Q: The target is a HEPN domain-containing protein from the TACK group: MSKEHIKRWLTKAHENLRVAESATREGFYSAACFHSQQAAELALKGLILHKLGIQQLTHSLTELAERVSEVEQLSLPSLEDLRWLQDRYLQARYPNARLSEYSRDEAERALRIAKKVLEEVAERVR

The starting nanobody, numbered sequentially like the target, is: EVQLVESGGGVVQPGGSLRLSCVASRILIELSDMAWYRQTPGNQRDWLATILYGGSINYADSVKGRFTVSRDNAKNTVYLQMNSLRPEDTALYYCRDNLMGYWGQGTLVTVSS

Predicted starting complex, target first:
């Protein structure tokens, strides 16, 4: 698979990261978490497509990370961190899934996790 | 983990030119907003120029017309071409990834006769 395909996925991943950064600055912390998860998901899906030619349908970061580990040695965030981020995505998607407000600390953690994922995937594109 | 490594600084006479380079690792510069800053002792870092991921370039008024930003995506490298250098351009020059939030270590430019 050519590097152009994974770069398209990485472009979309970075667009989500830009939204997450802006949302954090503006105080929209649930949106920051949502888009941070999307950035990580798209980057991992792009890498899996690039290496295996397989399109993944899941939103589960932990499933995607385990799939990647079968073919690449990446220093991804821990499965605990990925599950934490994925839970924020699910909580943000469903209005009744969480009643408490998202915090700035959560948005910043979500960004850090997403950035680590994007960094590891970017290493494999160059 | 992410590293931005500047190079190309040195001593040059007024009116001279230098080209600075910033080589990036573990990011794709074409997907980020890459910027140049400079700092003199006792002062904050001053923004000089940014090349946005879409290719648009913005310059600070103080350097517009004298400095030019470019990038080579294949080498993952951003450049700052500095022409018509003046003594007040003497500073430590930094590359920054404004999206991912990483700074380089800086390269020193000295403009003196």
């Amino acid at each position: 698979m050519s590097k152009e395909h994974i770069k398209r996925w990485l472009t979309k991943a970075h667009e989500n990261l830009r939204v997450a950064e802006s949302a954090t600055r503006e105080g929209f912390y649930s949106a920051a978490c949502f888009h941070s998860q999307q950035a990580a998901e798209l980057a991992l899906k792009g890498l899996i497509l690039h290496k295996l030619g397989i399109q993944q349908l899941t939103h589960s970061l932990t499933e995607l990370a385990e799939r990647v580990s079968e073919v690449e040695q990446l220093s991804l965030p821990s499965l605990e961190d990925l599950r934490w981020l994925q839970d924020r995505y699910l909580q943000a998607r469903y209005p009744n899934a969480r009643l408490s407000e998202y915090s700035r600390d959560e948005a910043e953690r979500a960004l850090r996790i997403a950035k680590k994922v994007l960094e590891e995937v970017a290493e494999r594109v160059r | 983990e992410v590293q931005l490594v500047e190079s190309g600084g040195g001593v040059v006479q007024p009116g001279g030119s230098l080209r600075l380079s910033c080589v990036a690792s573990r990011i794709l510069i074409e997907l980020s907003d890459m910027a140049w800053y400079r700092q003199t002792p006792g002062n904050q870092r001053d923004w000089l120029a940014t090349i946005l991921y879409g290719g648009s370039i913005n310059y600070a008024d103080s350097v517009k017309g004298r400095f030019t930003v470019s990038r080579d995506n294949a080498k993952n490298t951003v450049y700052l071409q500095m022409n018509s250098l003046r003594p007040e351009d003497t500073a430590l020059y930094y590359c920054r990834d404004n999206l991912m939030g990483y700074w380089g270590q800086g390269t020193l430019v000295t403009v003196s006769s």

A: All structures and outcomes here are computed, not measured in experiments.

Q: The first trial makes the binder edits L31→T and Y102→V. In CDR1, L31 rests against target L10, T11 and H14, and its backbone hydrogen-bonds to R18. In CDR3, Y102 touches and hydrogen-bonds to target E119. Would I get a better binder?

A: No, a far worse one is predicted, with no reliable docked position. Both side chains shrink, and valine cannot make tyrosine's hydrogen bond, so either edit could be responsible. The starting design remains the current lead.

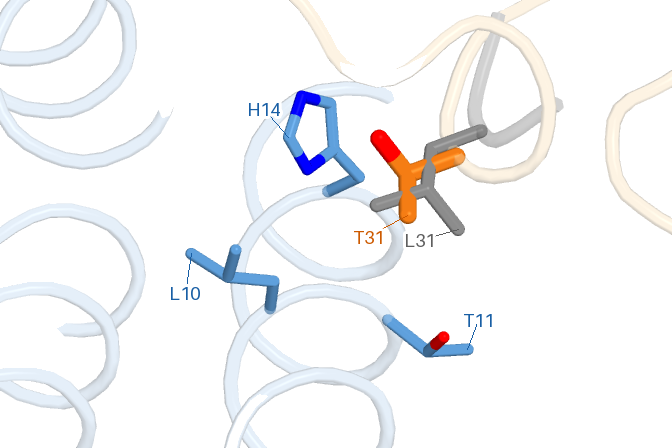
L31→T near target L10, T11 and H14, with the old side chain gray, the new one orange and target residues blue. The close-ups each come from a single predicted structure, whose polar contacts are dashed; a bond that most other predictions lack is treated as absent in the text.

Q: In CDR3, L99 lies against target L17 and R18, while M100 touches target K115 and makes a backbone hydrogen bond to it. Do L99→R and M100→I raise affinity?

A: No, predicted affinity drops sharply, and no convincing complex forms. Arginine may be repelled by target R18, and branched isoleucine may fit less well than flexible methionine.

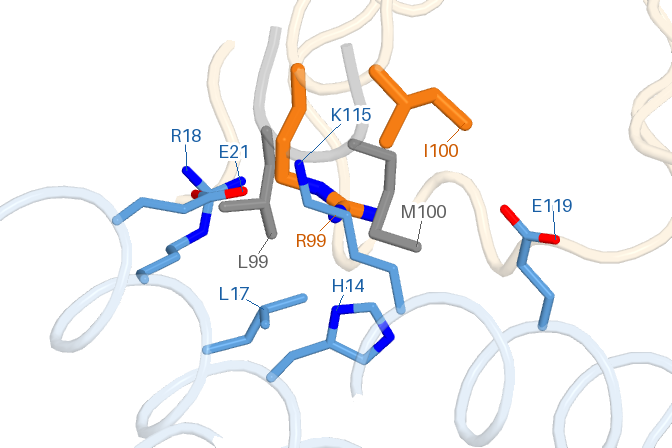
L99→R and M100→I near target L17, R18 and K115.

Q: Y53 in CDR2 leans on target R18, as L99 does. What happens to binding with Y53→M and L99→S?

A: It probably deteriorates greatly, and the binder's placement becomes uncertain. Losing both a ring and a leucine may leave target L17 and R18 poorly covered.

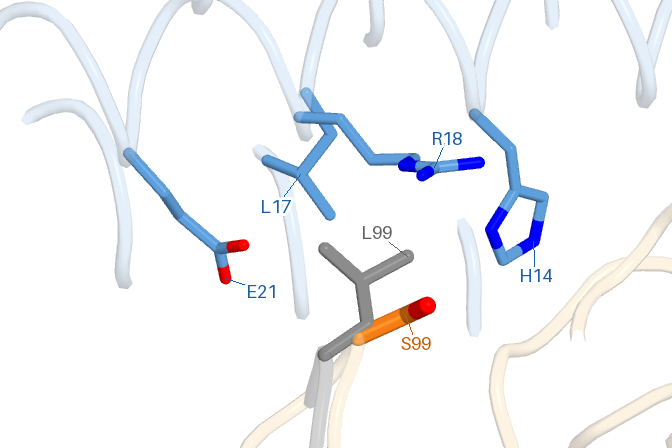
L99→S near target L17 and R18.

Q: I27 in CDR1 only grazes target A122 and R126. Does I27→W damage binding when paired with L31→T, at the contact with target L10, T11 and H14?

A: The pair does; predicted binding suffers badly, with no dependable pose. Threonine at 31 is common to two failures, which casts suspicion on it, though bulky tryptophan may also crowd the loop.

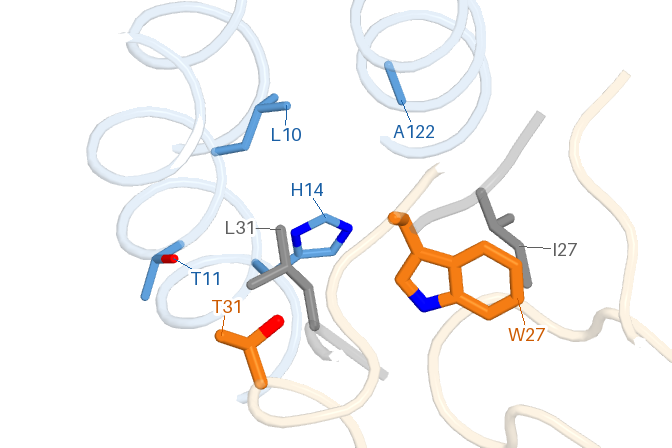
I27→W and L31→T near target L10, T11, H14 and A122.

Q: D33 in CDR1 forms a salt bridge with target R18, which L31's backbone also binds. Are L31→F and D33→K likely to make the binder stickier?

A: No, likely less sticky. F31 still covers target L10, T11 and H14, but both links to R18 go, and K33 finds no steady partner. That plausibly outweighs new contacts from binder R26 to target E123 and binder M100 to target E119.

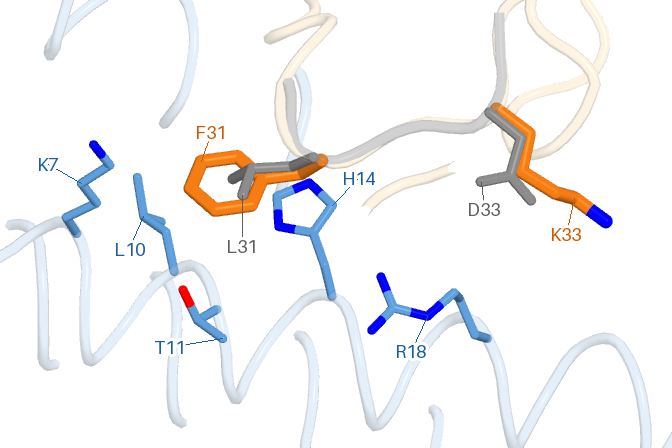
L31→F and D33→K near target L10, T11, H14 and R18.

Q: S32 in CDR1 brushes target R18, and Y53 rests on it. Would ordering S32→I with Y53→H give me a better binder?

A: Yes, a better one is predicted, and it becomes the current lead. H53 keeps the contact with R18 and adds a hydrogen bond, while I32 only skims target H14. Binder M100 gains target L118, though D33 loses its salt bridge. The new hydrogen bond may help, but neither edit is tested alone.

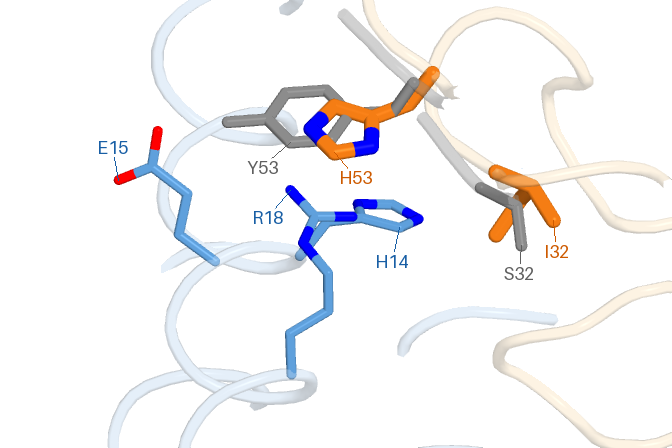
S32→I and Y53→H near target H14, E15 and R18.

Q: L28 in CDR1 sits against target R126, and L99 against L17 and R18. Do L28→K and L99→N improve affinity?

A: No, modelled affinity falls steeply, and the docking is unreliable. Lysine puts a positive charge near R126, and asparagine removes nonpolar surface beside L17; either could hurt.

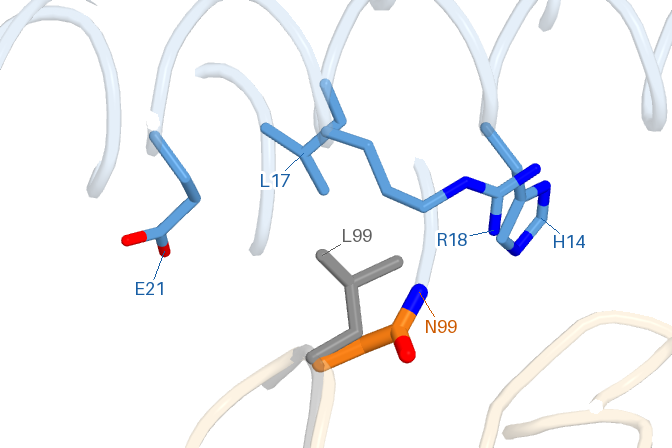
L99→N, overlaid on the current lead's pose, near target L17 and R18.

Q: R26 in CDR1 forms a salt bridge with target E120 and touches E123, while L31 meets target L10, H14 and R18. What happens with R26→W and L31→V?

A: Binding probably gets much worse, with no trustworthy complex. Tryptophan cannot form the salt bridge and valine has less reach than leucine, but their effects cannot be separated.

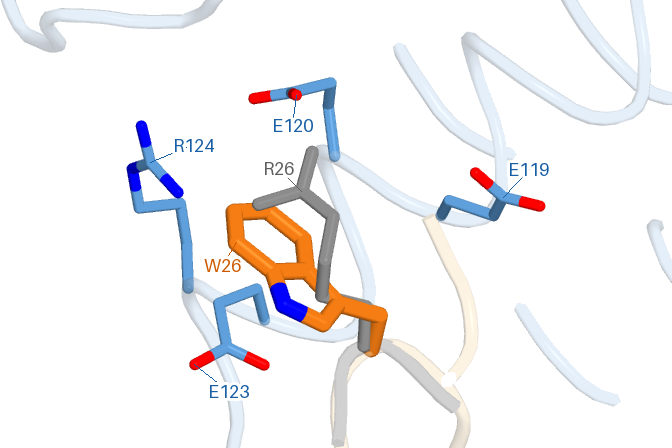
R26→W near target E119, E120 and E123.

Q: I27 lightly touches target A122 and R126, and Y102 hydrogen-bonds to target E119. Do I27→T and Y102→L damage binding?

A: They do; predicted binding suffers heavily. T27 stays marginal, skimming target H14 as well, while L102 has no stable contact. Binder M100 loses target L118, although binder L28 picks up target K7. Losing the grip on E119 may contribute.

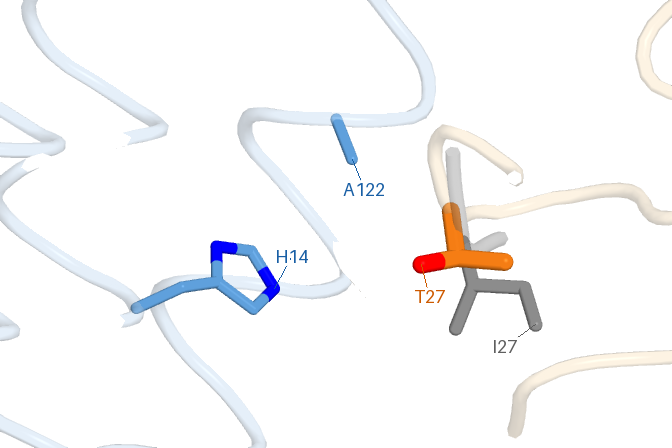
I27→T near target H14 and A122.

Q: L28 contacts target R126, and L31 contacts target L10, H14 and R18. Are L28→N and L31→Y likely to make the binder stickier?

A: No, likely far less sticky, with no settled pose. Asparagine may be too polar for position 28, or tyrosine too large for 31; this trial cannot say which.

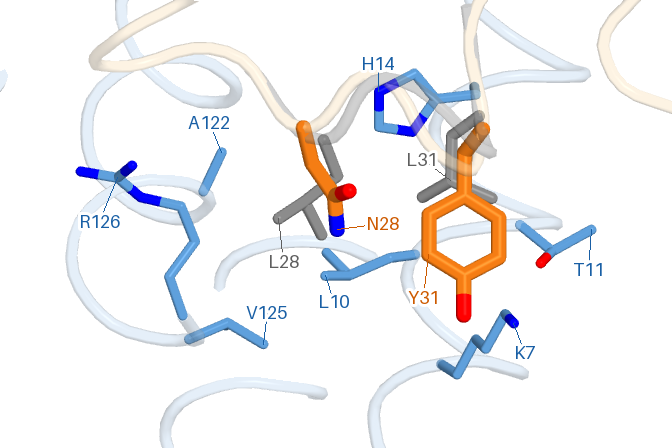
L28→N and L31→Y, overlaid on the current lead's pose, near target L10, H14 and R126.

Q: R26 meets target E120 and E123, and M100 lies against target L17, K115 and L118. Would R26→Y with M100→F give me a better binder?

A: Yes, the prediction is a better binder, now the current lead. Y26 lies along target E119, E120 and E123, with a backbone hydrogen bond to E123. F100 keeps methionine's partners and adds E119. Broader packing by the rings may outweigh the lost salt bridge and binder Y102's release of E119, though neither edit can be credited alone.

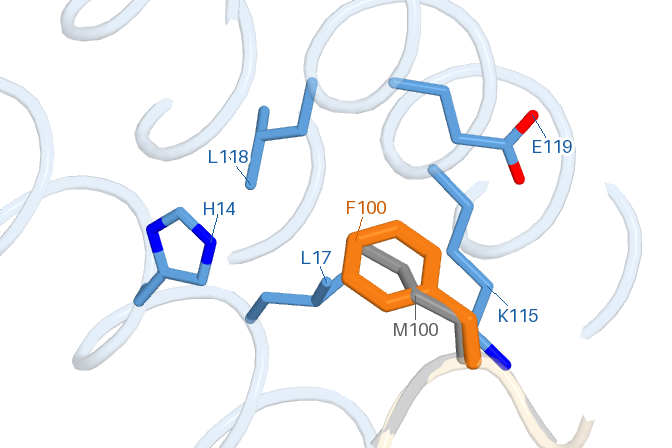
M100→F near target L17, K115, L118 and E119.

Q: Y26 covers target E119, E120 and E123, and F100 covers L17, K115, L118 and E119. Do Y26→K and F100→N raise affinity?

A: No, expected affinity plunges, and no clear binding position emerges. Lysine's charge should suit the glutamates, but it apparently cannot make up for removing both rings.

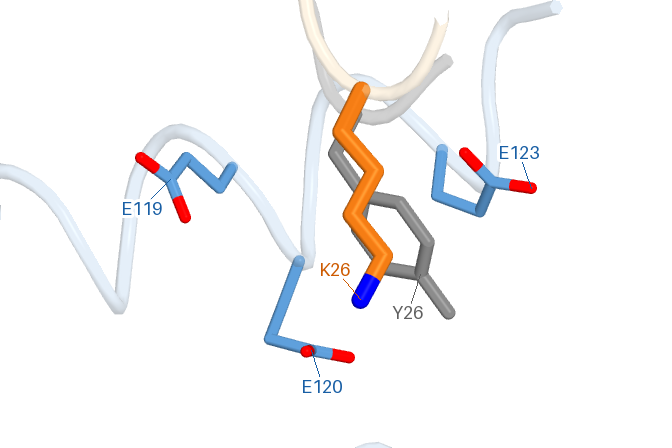
Y26→K near target E119, E120 and E123.

Q: What happens to binding with Y26→F alone, against those same target glutamates?

A: It probably stays level, and the current lead keeps Y26. Phenylalanine retains the packing and the backbone hydrogen bond to E123, suggesting that the hydroxyl adds little.

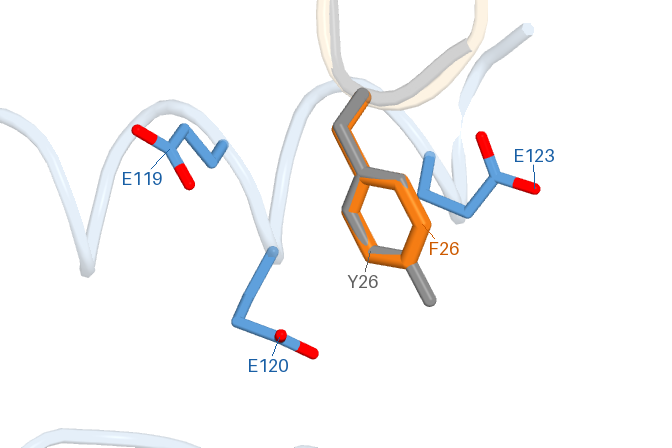
Y26→F near target E119, E120 and E123.

Q: L31 touches target L10 and H14, with its backbone bonded to R18. Does L31→Y on its own damage binding?

A: It doesn't; predicted binding improves, and this becomes the current lead. Y31 keeps those contacts and adds target T11, while binder Y102 regains its packing and hydrogen bond with target E119. The ring probably covers this stretch of helix more fully. That points to L28→N in the earlier failed pair, although binder positions 26 and 100 have also changed since.

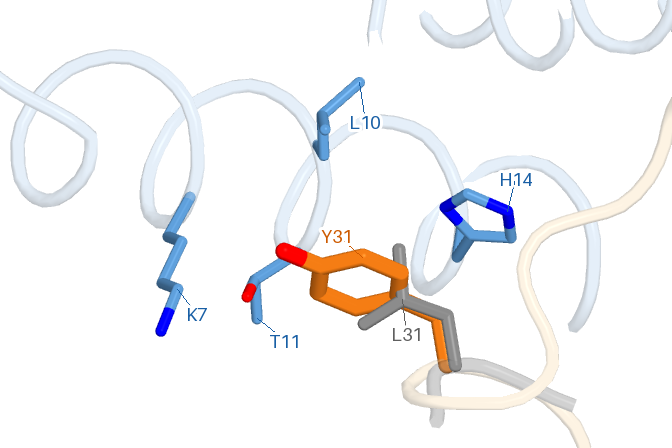
L31→Y near target K7, L10, T11 and H14.

Q: I27 makes only glancing contact with target A122 and R126. Is I27→M likely to make the binder stickier?

A: No, likely unchanged, so I27 stays. Methionine touches the same residues just as lightly, which suggests this position offers the target little.

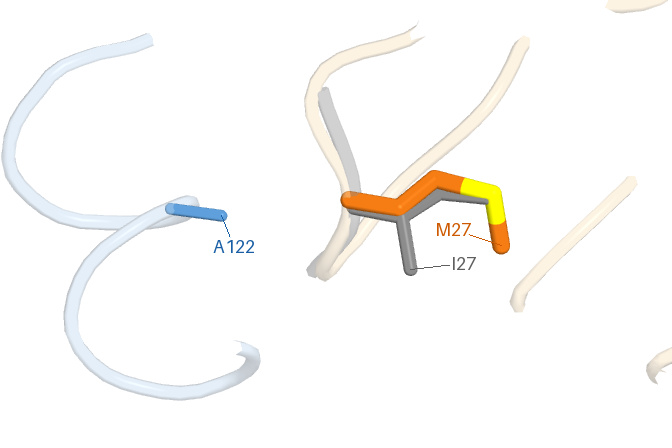
I27→M near target A122.

Q: Y31 spans target L10, T11 and H14, and its backbone binds R18. Would ordering Y31→D give me a better binder?

A: No, a far worse one is predicted, without a credible pose. Aspartate is probably too short to cover the patch, and its charge is costly beside nonpolar L10.

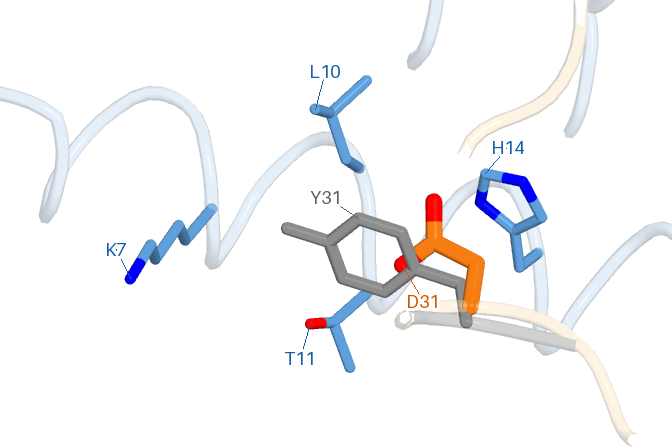
Y31→D, overlaid on the current lead's pose, near target L10, T11 and H14.

Q: F100 rests on target L17, K115, L118 and E119. Does affinity improve with F100→W alongside Y31→D, at the target's L10 patch?

A: No, computed affinity is far lower, and placement is again uncertain. Y31→D does that by itself, so this says little about tryptophan at 100.

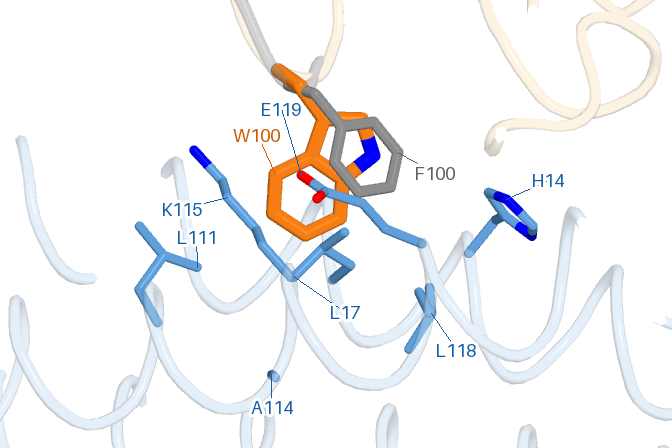
F100→W, overlaid on the current lead's pose, near target L17, K115, L118 and E119.

Q: Which design is best overall?

A: The one carrying R26→Y, L31→Y, S32→I, Y53→H and M100→F, predicted with a confident interface and to bind far better than the start: EVQLVESGGGVVQPGGSLRLSCVASYILIEYIDMAWYRQTPGNQRDWLATILHGGSINYADSVKGRFTVSRDNAKNTVYLQMNSLRPEDTALYYCRDNLFGYWGQGTLVTVSS

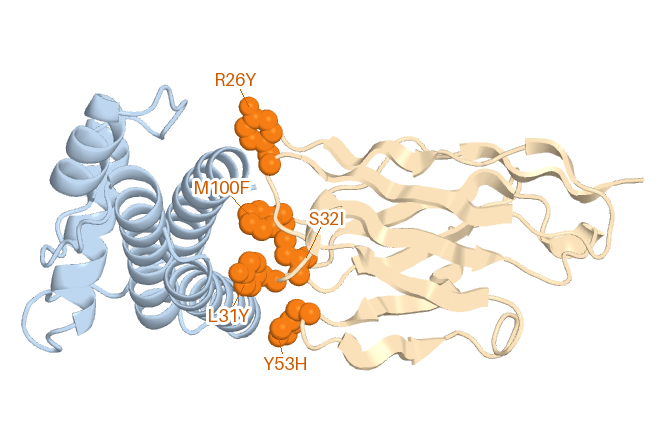
The whole final complex, with the target pale blue, the binder pale orange and side chains that differ from the start as orange spheres.

Q: What does this target want from a binder?

A: The predictions favor aromatic and nonpolar side chains laid across its helices. The clearest case is tyrosine at binder position 31, over target L10, T11 and H14. Tyrosine or phenylalanine suits 26, along target E119, E120 and E123. Paired edits support phenylalanine at 100, against target L17, K115, L118 and E119, and histidine at 53, hydrogen-bonded to target R18.

They also favor keeping binder L28 against target L10, A122, V125 and R126, binder L99 against target L17 and R18, and binder Y102 on target E119. Every replacement of those three fares badly in the models, though always alongside another edit. Avoid aspartate at 31, and be wary of short side chains there and of polar or charged ones at 28, 99 and 100. Salt bridges look dispensable, as predicted binding improves even when those from binder R26 and D33 are lost.